# Recognizing a Tyrosine and Its Acidic Surroundings on a DUF4377 Protein

A tyrosine on a β-strand marked the site, lying among valines, phenylalanines, a methionine and several acidic side chains. The target was a bacterial DUF4377 domain-containing protein, and the binder was an antibody Fv.

Target: MLRLSLLLAIAVGAAISSWTPTDDCPAADRLYGKIQVVESFADCKVEVVDSFEDLRVQVVESFADEPGEWEMVESFPDYTVTFVESFPDVTIRYVESFPGPRD

Starting design: VH: EVQLVQSGAEVKKPGSSVKVSCKASGYTFRRYAISWVRQAPGQGLEWMGVILRAFDLINYAQKFQGRVTITADESTSTAYMELSSLRSEDTAVYYCARQRAGSIYSAGYWGQGTLVTVSS VL: NFMLTQPHSVSESPGKTVTISCTRSSGDIGRHNVQWYQQRPGSAPTTVIYENDKRPSGVPDRFSGSIDSSSNSASLTISGLKTEDEADYYCQSGGSSNFALVFGGGTKLTVL

This is the structural model for those sequences.
Amino acid sequence: MLRLSLLLAIAVGAAISSWTPTDDCPAADRLYGKIQVVESFADCKVEVVDSFEDLRVQVVESFADEPGEWEMVESFPDYTVTFVESFPDVTIRYVESFPGPRD
Amino acid sequence: EVQLVQSGAEVKKPGSSVKVSCKASGYTFRRYAISWVRQAPGQGLEWMGVILRAFDLINYAQKFQGRVTITADESTSTAYMELSSLRSEDTAVYYCARQRAGSIYSAGYWGQGTLVTVSS
Amino acid sequence: NFMLTQPHSVSESPGKTVTISCTRSSGDIGRHNVQWYQQRPGSAPTTVIYENDKRPSGVPDRFSGSIDSSSNSASLTISGLKTEDEADYYCQSGGSSNFALVFGGGTKLTVL
């Protein structure tokens, strides 16, 4: 998965845009589906917060097909996550309803 | 109505283990975090650990790492806390507490407490 | 890793107002909700404030909570004090990746 854009500046006085490496964590509006918690080498480093979250997460038993719906699995995930205290790829709030990116 | 009903008081000898149960009702057990919190006589509240089946997650306070085991049986909606190698300093009331909905870092509902007395 | 610091005790007369402070030692107090629990002798704690300033059903509106980012602290304010308010009060917050609940040391409120 690509979360960063590669920008190329065309010559003739234009500033050259740098390419920033992407990580494996999708944008908040695509972070849903089968999720596996792992200790290392996760697709996403996730910080759980009480406010100002990037994504409201609802754990569902099946059919996690909308943004923020997470079906927790032990194998064959769509994405892997690890929980961190700082420098996250995404911040989440764990909710009962109305999952999705924060507006 | 959310209820957490704990097992009865226990008297234990130093060096033994205790396993306290917390039977939950009134909600979908696996969806909410349950923490274990203890309170020694005349002292404050001390977090011991948490279980959240939905995230397949069990964590312990560093102080208890290696002596505490938190488990759950989803079929009976029951959480357990086992503390081993008991010392007199482990004499306390042990509580289970469930998070408030939407607030994983909270203790919205509390069990009645289980007194564990460790004496020789 | 952080601590929450509360005064050991406070006292005030019936009908008056008391404020109990709760100071977070590190990290921004505004990033993680503060709860307040009341505990009467022999009983389990009960929530009087959650999410910084909200009251559960059944908690009278003379209980209020607030956050002060400049002092990195939370406050529980009880107005119109009643003798039944005599209890221990604990603030609590979180934010650790292990989902720890961090409690303040507790404050004994005496209503004289």
């Amino acid at each position: 998965m690509l979360r960063l854009s590669l920008l190329l500046a065309i010559a003739v006085g234009a500033a050259i845009s740098s390419w920033t490496p992407t990580d494996d964590c999708p944008a908040a509006d695509r972070l849903y589906g089968k999720i596996q918690v792992v200790e290392s080498f996760a697709d996403c480093k996730v910080e759980v917060v009480d406010s100002f979250e990037d994504l409201r997460v609802q754990v569902v038993e099946s059919f996690a097909d909308e943004p923020g719906e997470w079906e927790m699995v032990e194998s064959f995930p769509d994405y892997t996550v690890t929980f961190v205290e700082s420098f996250p790829d995404v911040t989440i709030r764990y909710v009962e309803s109305f999952p999705g990116p924060r507006d | 109505e959310v209820q957490l009903v704990q097992s009865g008081a226990e008297v234990k000898k130093p060096g033994s283990s205790v396993k306290v149960s917390c039977k939950a009702s009134g909600y979908t057990f696996r969806r909410y975090a349950i923490s274990w919190v203890r309170q020694a006589p005349g002292q404050g509240l001390e977090w011991m650990g948490v279980i959240l089946r939905a995230f397949d997650l069990i964590n312990y306070a560093q102080k208890f790492q290696g002596r505490v085991t938190i488990t759950a049986d989803e079929s009976t909606s029951t959480a357990y806390m086992e503390l081993s190698s008991l010392r007199s300093e482990d004499t306390a009331v042990y509580y289970c507490a469930r998070q408030r909905a939407g607030s994983i870092y909270s203790a919205g509902y509390w069990g009645q407490g289980t007194l564990v007395t460790v004496s020789s | 890793n952080f601590m929450l610091t509360q005064p050991h005790s406070v006292s005030e007369s019936p009908g008056k107002t008391v404020t109990i402070s709760c100071t977070r030692s590190s990290g921004d107090i505004g990033r993680h909700n503060v709860q307040w629990y009341q505990q009467r002798p022999g009983s389990a704690p009960t929530t009087v404030i959650y999410e910084n300033d909200k009251r559960p059903s059944g908690v009278p509106d003379r209980f209020s909570g607030s956050i002060d980012s400049s002092s990195n602290s939370a406050s529980l304010t009880i107005s119109g004090l009643k003798t039944e308010d005599e209890a221990d009060y604990y603030c609590q917050s979180g934010g650790s990746s292990n989902f720890a609940l961090v409690f303040g040391g507790g404050t004994k409120l005496t209503v004289l």

All structures and binding outcomes here were computed, and none was tested by experiment. Binder residues are labeled heavy or light and numbered sequentially along each chain; all other residues belong to the target. Each mutant was made from, and compared with, the best design so far, called the current lead.

## The heavy-chain loops and light CDR1

The first mutant combined heavy Arg31 to His, heavy Gly102 to His and light Asn33 to Gln. The arginine had hydrogen-bonded through backbone to target Tyr94, the glycine had grazed Arg93 to Val95, and the asparagine had packed and hydrogen-bonded with Asp50. The mutant was predicted to associate less readily and was dropped. It could not be placed reliably on the target, so no single substitution could be blamed.

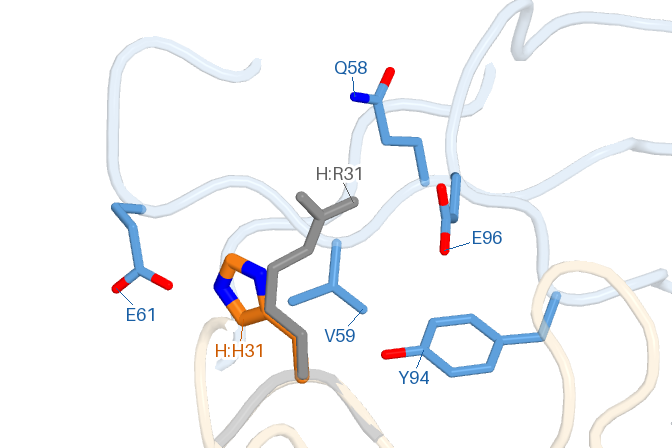
Heavy Arg31 (gray) to His (orange), overlaid on the earlier pose, with target Glu61, Tyr94 and Glu96 in blue. Throughout, dashed lines are the polar contacts of just the one model drawn; the text counts only contacts that most of the models share.

Heavy Arg31 to His was next combined with heavy Asp56 to Phe and light Gly30 to Arg. The aspartate had sat near the like-charged Glu74, and the glycine had brushed Ser51. As modeled, this mutant plausibly bound better, and it became the current lead. Heavy Phe56 lay against Met72, Val73 and Glu74, heavy His31 hydrogen-bonded to Glu61, and light Arg30 made a backbone hydrogen bond to Ser51. Elsewhere, backbone bonds to Glu96, Glu85 and Asp50 appeared, while some packing on Glu96 and Val59 was lost. Exchanging charge repulsion for packing probably helped, although the substitutions were not separated here.

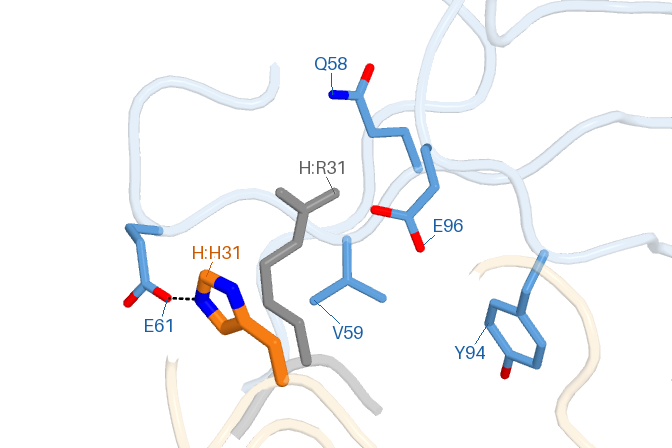
Heavy Arg31 to His, with target Glu61, Tyr94 and Glu96.

Heavy His31 to Arg and heavy Ala101 to Ser replaced residues that had touched Glu61 and Glu96, respectively. The pair was predicted to be favorable for binding and was carried forward. The restored arginine formed a salt bridge with Glu96, which the serine only skimmed, though later models of this lead showed a hydrogen bond. Either polar partner may have suited the carboxylate.

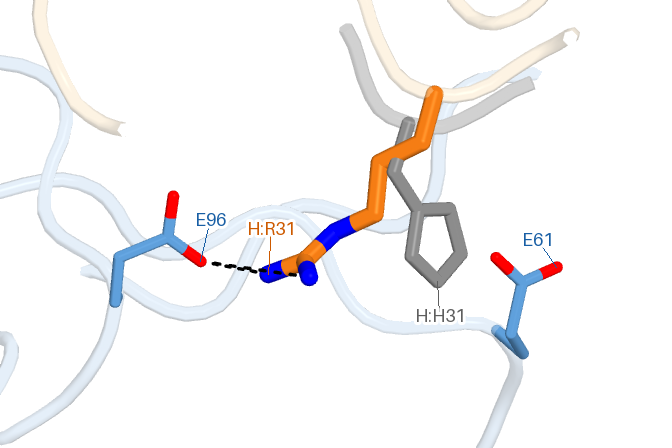
Heavy His31 to Arg, with target Glu61 and Glu96.

Heavy Arg53 to Leu altered a CDR2 residue with no consistent target contact. The substitution increased predicted affinity and was kept. Leucine made no consistent contact either, so the contacts did not explain the gain.

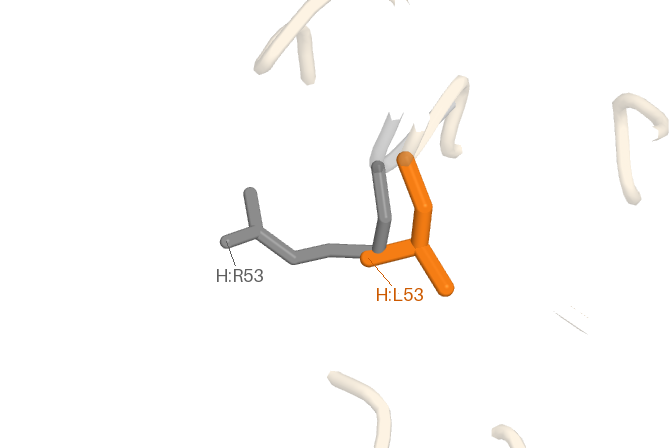
Heavy Arg53 to Leu, with no target residue near enough to draw.

## Polar contacts at Glu85, Asp50 and Glu96

Light Arg30 to Ala was paired with light Ser97 to Met. The arginine had bonded to Ser51 and rested on Phe52, while the CDR3 serine had lain along Phe83, Val84 and Glu85, hydrogen-bonding to the last. Modeled engagement likely faded, and the current lead stood. Both backbone bonds survived, but the Phe52 packing and the serine's side-chain bond did not. Either loss could have been responsible.

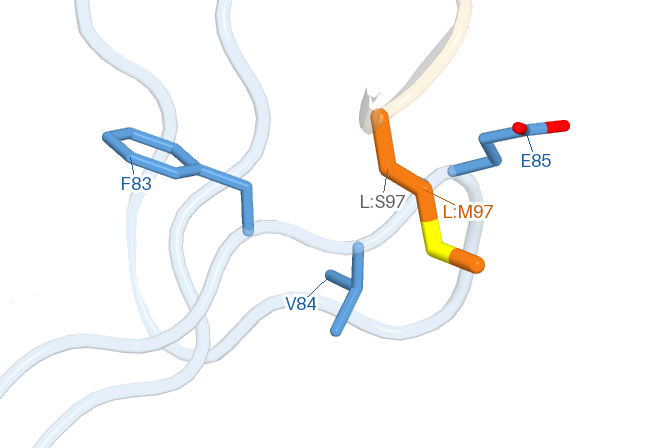
Light Ser97 to Met, with target Phe83, Val84 and Glu85.

Light Asn33 to Gly removed a CDR1 side chain that had rested against Asp50. As a result, predicted affinity decreased, and asparagine was retained. Glycine kept the backbone hydrogen bond but lost the packing, suggesting that the side chain itself mattered. Across the interface, heavy Tyr32 replaced heavy Gly102 in bonding to Glu96.

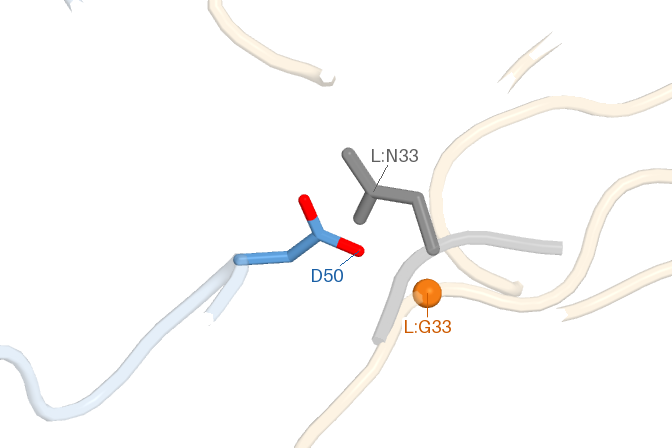
Light Asn33 to Gly, with target Asp50.

Heavy Tyr32 to Phe took the hydroxyl from a CDR1 ring that had only grazed Glu96. The mutant was predicted to associate about as readily as the current lead and was not adopted. Phenylalanine made the same marginal contact, so the hydroxyl probably contributed little in this setting.

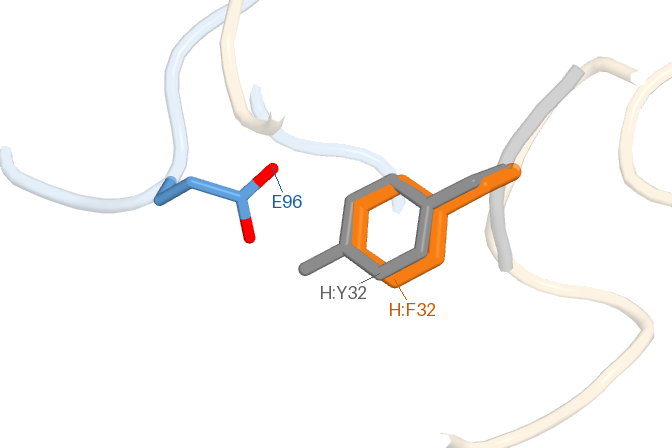
Heavy Tyr32 to Phe, with target Glu96.

## The surface around Met72 and Tyr94

Heavy Phe56 to Leu and light Asn33 to Val changed the ring spanning Met72 to Glu74 and the amide beside Asp50. With both in place, the modeled binder plausibly bound far worse, and neither was kept. Leucine reached Met72 and Val73 but not Glu74, whereas valine preserved the Asp50 contacts. Contacts around Tyr94 and Glu96 were rearranged, and light Ser97 lost a bond to Glu85. Reduced coverage by leucine or a nonpolar valine beside a carboxylate may have been costly.

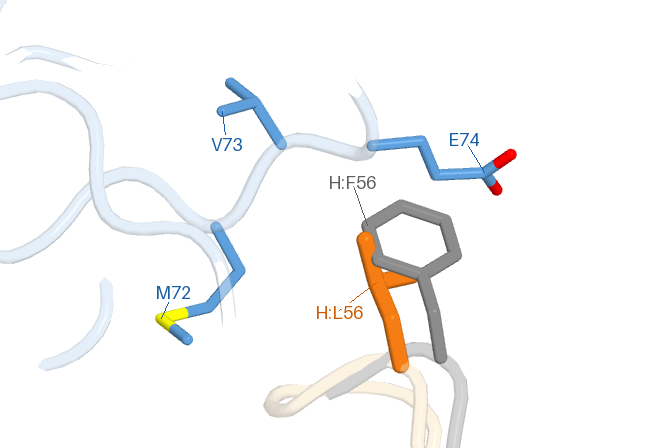
Heavy Phe56 to Leu, with target Met72, Val73 and Glu74.

Heavy Phe56 to Asp returned the starting residue to that same stretch of loop. It was predicted to be strongly unfavorable for binding and was rejected. No dependable complex emerged. Aspartate presumably gave up the ring's packing and renewed the repulsion with Glu74, which supported a role for phenylalanine in the earlier gain.

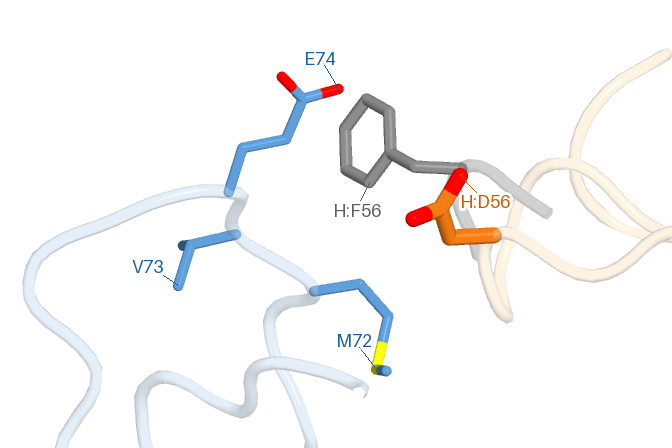
Heavy Phe56 to Asp, with target Met72, Val73 and Glu74.

Heavy Gly102 to Leu and light Ser96 to Thr altered both CDR3 loops. The glycine had made a backbone hydrogen bond to Glu96, and the serine had scarcely reached Glu85. The change did not appreciably alter predicted affinity, and the current lead stayed. Leucine settled against Tyr94, Val95 and Glu96, while threonine remained peripheral. Hydrogen bonds from heavy positions 101 and 102 to Glu96 and from light Ser97 to Glu85 disappeared, perhaps canceling the added packing.

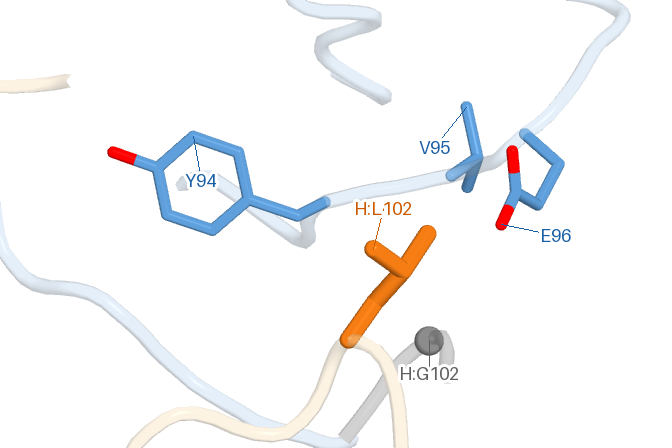
Heavy Gly102 to Leu, with target Tyr94, Val95 and Glu96.

Heavy Phe55 to Ile replaced the CDR2 ring nestled among Val59, Met72 and Tyr94. Predicted engagement faded sharply, and the mutant was discarded. Its position on the target was uncertain. Hydrophobicity alone seemed insufficient, possibly because a smaller, branched side chain could not cover the same surface as a flat ring.

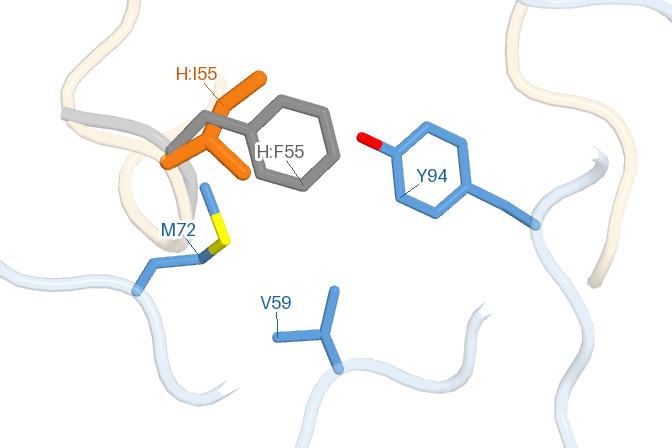
Heavy Phe55 to Ile, overlaid on the earlier pose, with target Val59, Met72 and Tyr94.

Heavy Phe55 to Tyr modified the same ring, accompanied by heavy Ile104 to Tyr and light His32 to Lys. The isoleucine had leaned on Tyr94 and the histidine on Val49. As a result of these substitutions, computed affinity fell steeply, and none was retained. Both tyrosines kept their predecessors' partners, but lysine left Val49 and only brushed Glu47, Val48 and Asp50. Light Ser97 also lost its Val84 packing and its bonds to Glu85. The lost Val49 contact and a hydroxyl in nonpolar surroundings were both possible causes.

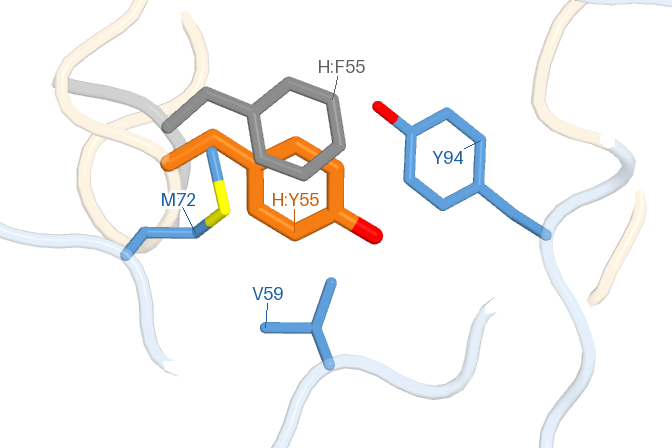
Heavy Phe55 to Tyr, with target Val59, Met72 and Tyr94.

## Light CDR1 and the CDR3 loops

Light Arg31 to Trp was combined with light Asn33 to Lys. The arginine had formed a salt bridge with Glu47 and a backbone-to-backbone bond with Asp50, which was also the asparagine's partner. The mutant was predicted to associate far less readily and was set aside. No reliable bound arrangement was found. Tryptophan could not have kept the ion pair, and lysine may have fitted poorly despite its complementary charge.

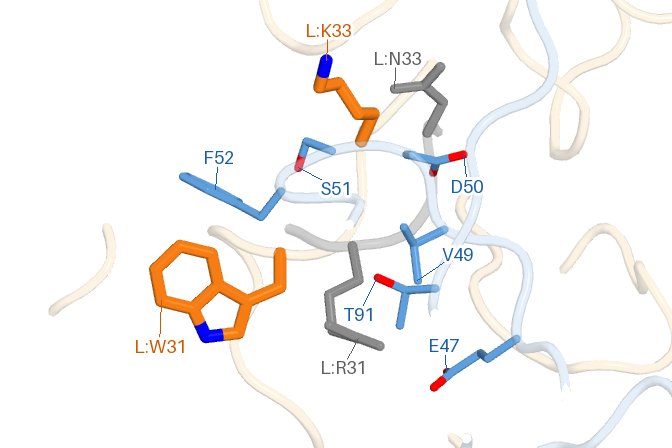
Light Arg31 to Trp and light Asn33 to Lys, with target Glu47, Val49 and Asp50.

Heavy Gly102 to Glu and light Ser96 to Tyr revisited the backbone bond to Glu96 and the faint contact with Glu85. As modeled, the mutant plausibly bound about the same, leaving the current lead unchanged. Glutamate formed a salt bridge with Arg93, packed against Val95 and Glu96, and bonded to the Glu96 backbone, while tyrosine rested on Glu85. Proximity to the Glu96 carboxylate may have offset these gains. Heavy Tyr32 also replaced heavy Ser101 in bonding to Glu96.

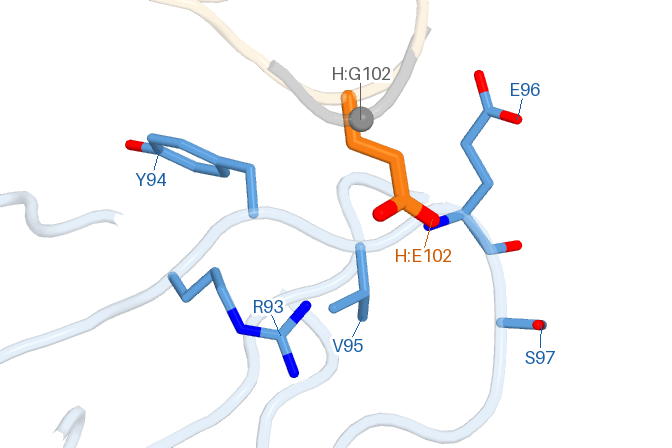
Heavy Gly102 to Glu, with target Arg93, Val95 and Glu96.

Heavy Tyr32 to His, heavy Ser101 to Arg and light Ser97 to Glu came together. The tyrosine had grazed Glu96, and the serines had hydrogen-bonded to Glu96 and Glu85, respectively. The combination was predicted to be highly unfavorable and was dropped. Without a trustworthy model of the complex, repulsion between the new glutamate and target Glu85 remained only a reasonable suspicion.

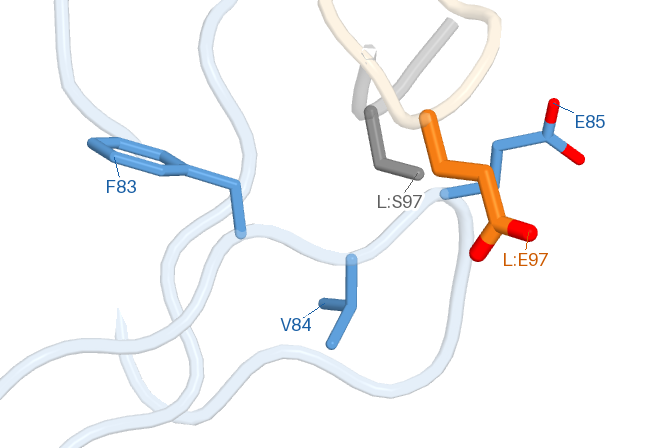
Light Ser97 to Glu, with target Phe83, Val84 and Glu85.

Light His32 to Gln changed only the ring lying against Val49. The substitution greatly decreased predicted affinity, so histidine stayed. Glutamine hydrogen-bonded to the Val48 backbone but gave up the packing, and light Ser97 lost its backbone bond to Glu85. Lysine had also failed to pack here, suggesting that the ring's fit mattered more than an extra polar contact.

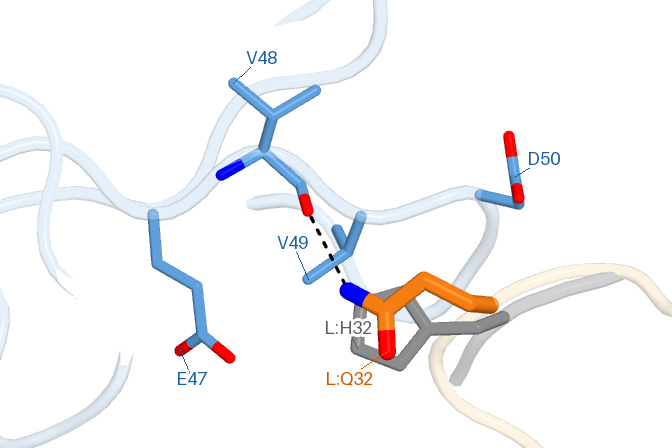
Light His32 to Gln, with target Val48, Val49 and Asp50.

Light Ser97 to Lys replaced the serine that had lain along Phe83 to Glu85 and bonded to that glutamate. Modeled engagement likely intensified, and the mutant became the current lead. Lysine kept the packing and backbone bond but lost the side-chain bond, just as methionine had. The contacts alone therefore did not explain the gain. Attraction to the acidic surface was a plausible cause, although no salt bridge appeared.

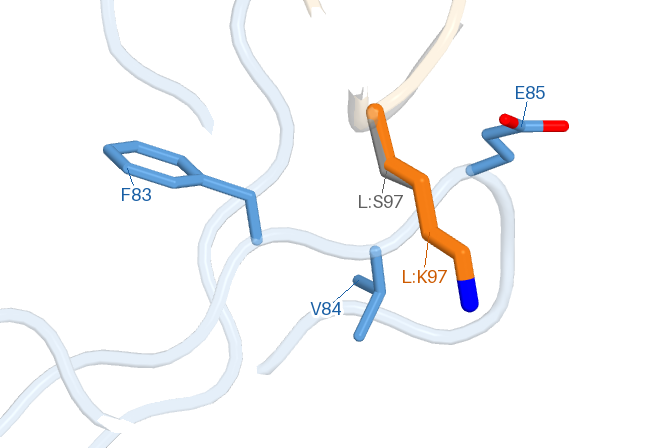
Light Ser97 to Lys, with target Phe83, Val84 and Glu85.

## The whole interface

The best design carried heavy Arg53 to Leu, heavy Asp56 to Phe, heavy Ala101 to Ser, light Gly30 to Arg and light Ser97 to Lys. Its interface was modeled with confidence, and it was predicted to bind far better than the start.

Final design: VH: EVQLVQSGAEVKKPGSSVKVSCKASGYTFRRYAISWVRQAPGQGLEWMGVILLAFFLINYAQKFQGRVTITADESTSTAYMELSSLRSEDTAVYYCARQRSGSIYSAGYWGQGTLVTVSS VL: NFMLTQPHSVSESPGKTVTISCTRSSGDIRRHNVQWYQQRPGSAPTTVIYENDKRPSGVPDRFSGSIDSSSNSASLTISGLKTEDEADYYCQSGGSKNFALVFGGGTKLTVL

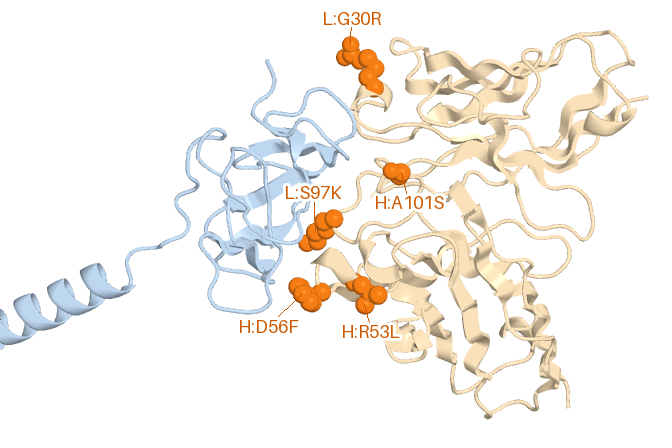
The final complex, with the target pale blue, the binder pale orange and side chains that differ from the start as orange spheres.

The predictions favored rings against the target's nonpolar surface: heavy Phe55 on Val59, Phe83 and Tyr94, heavy Phe56 along Met72 to Glu74, and light His32 on Val49. Heavy Leu57, heavy Tyr105 and light Phe99 added packing but were never varied. Near the acidic residues, the favored design placed basic or neutral polar partners: heavy Arg31 and heavy Ser101 at Glu96, light Arg31 at Glu47, light Asn33 at Asp50 and light Lys97 beside Glu85. Leucine was preferred to arginine at heavy 53, despite making no steady contact.

The predictions disfavored aspartate facing Glu74, isoleucine at heavy 55, glutamine at light 32 and removal of the light 33 side chain. Less certainly, they also disfavored an acid at light 97. Extra contacts from heavy 102 and light 96 brought no net predicted benefit, so the models favored preserving ring packing and matching charge over simply enlarging the interface.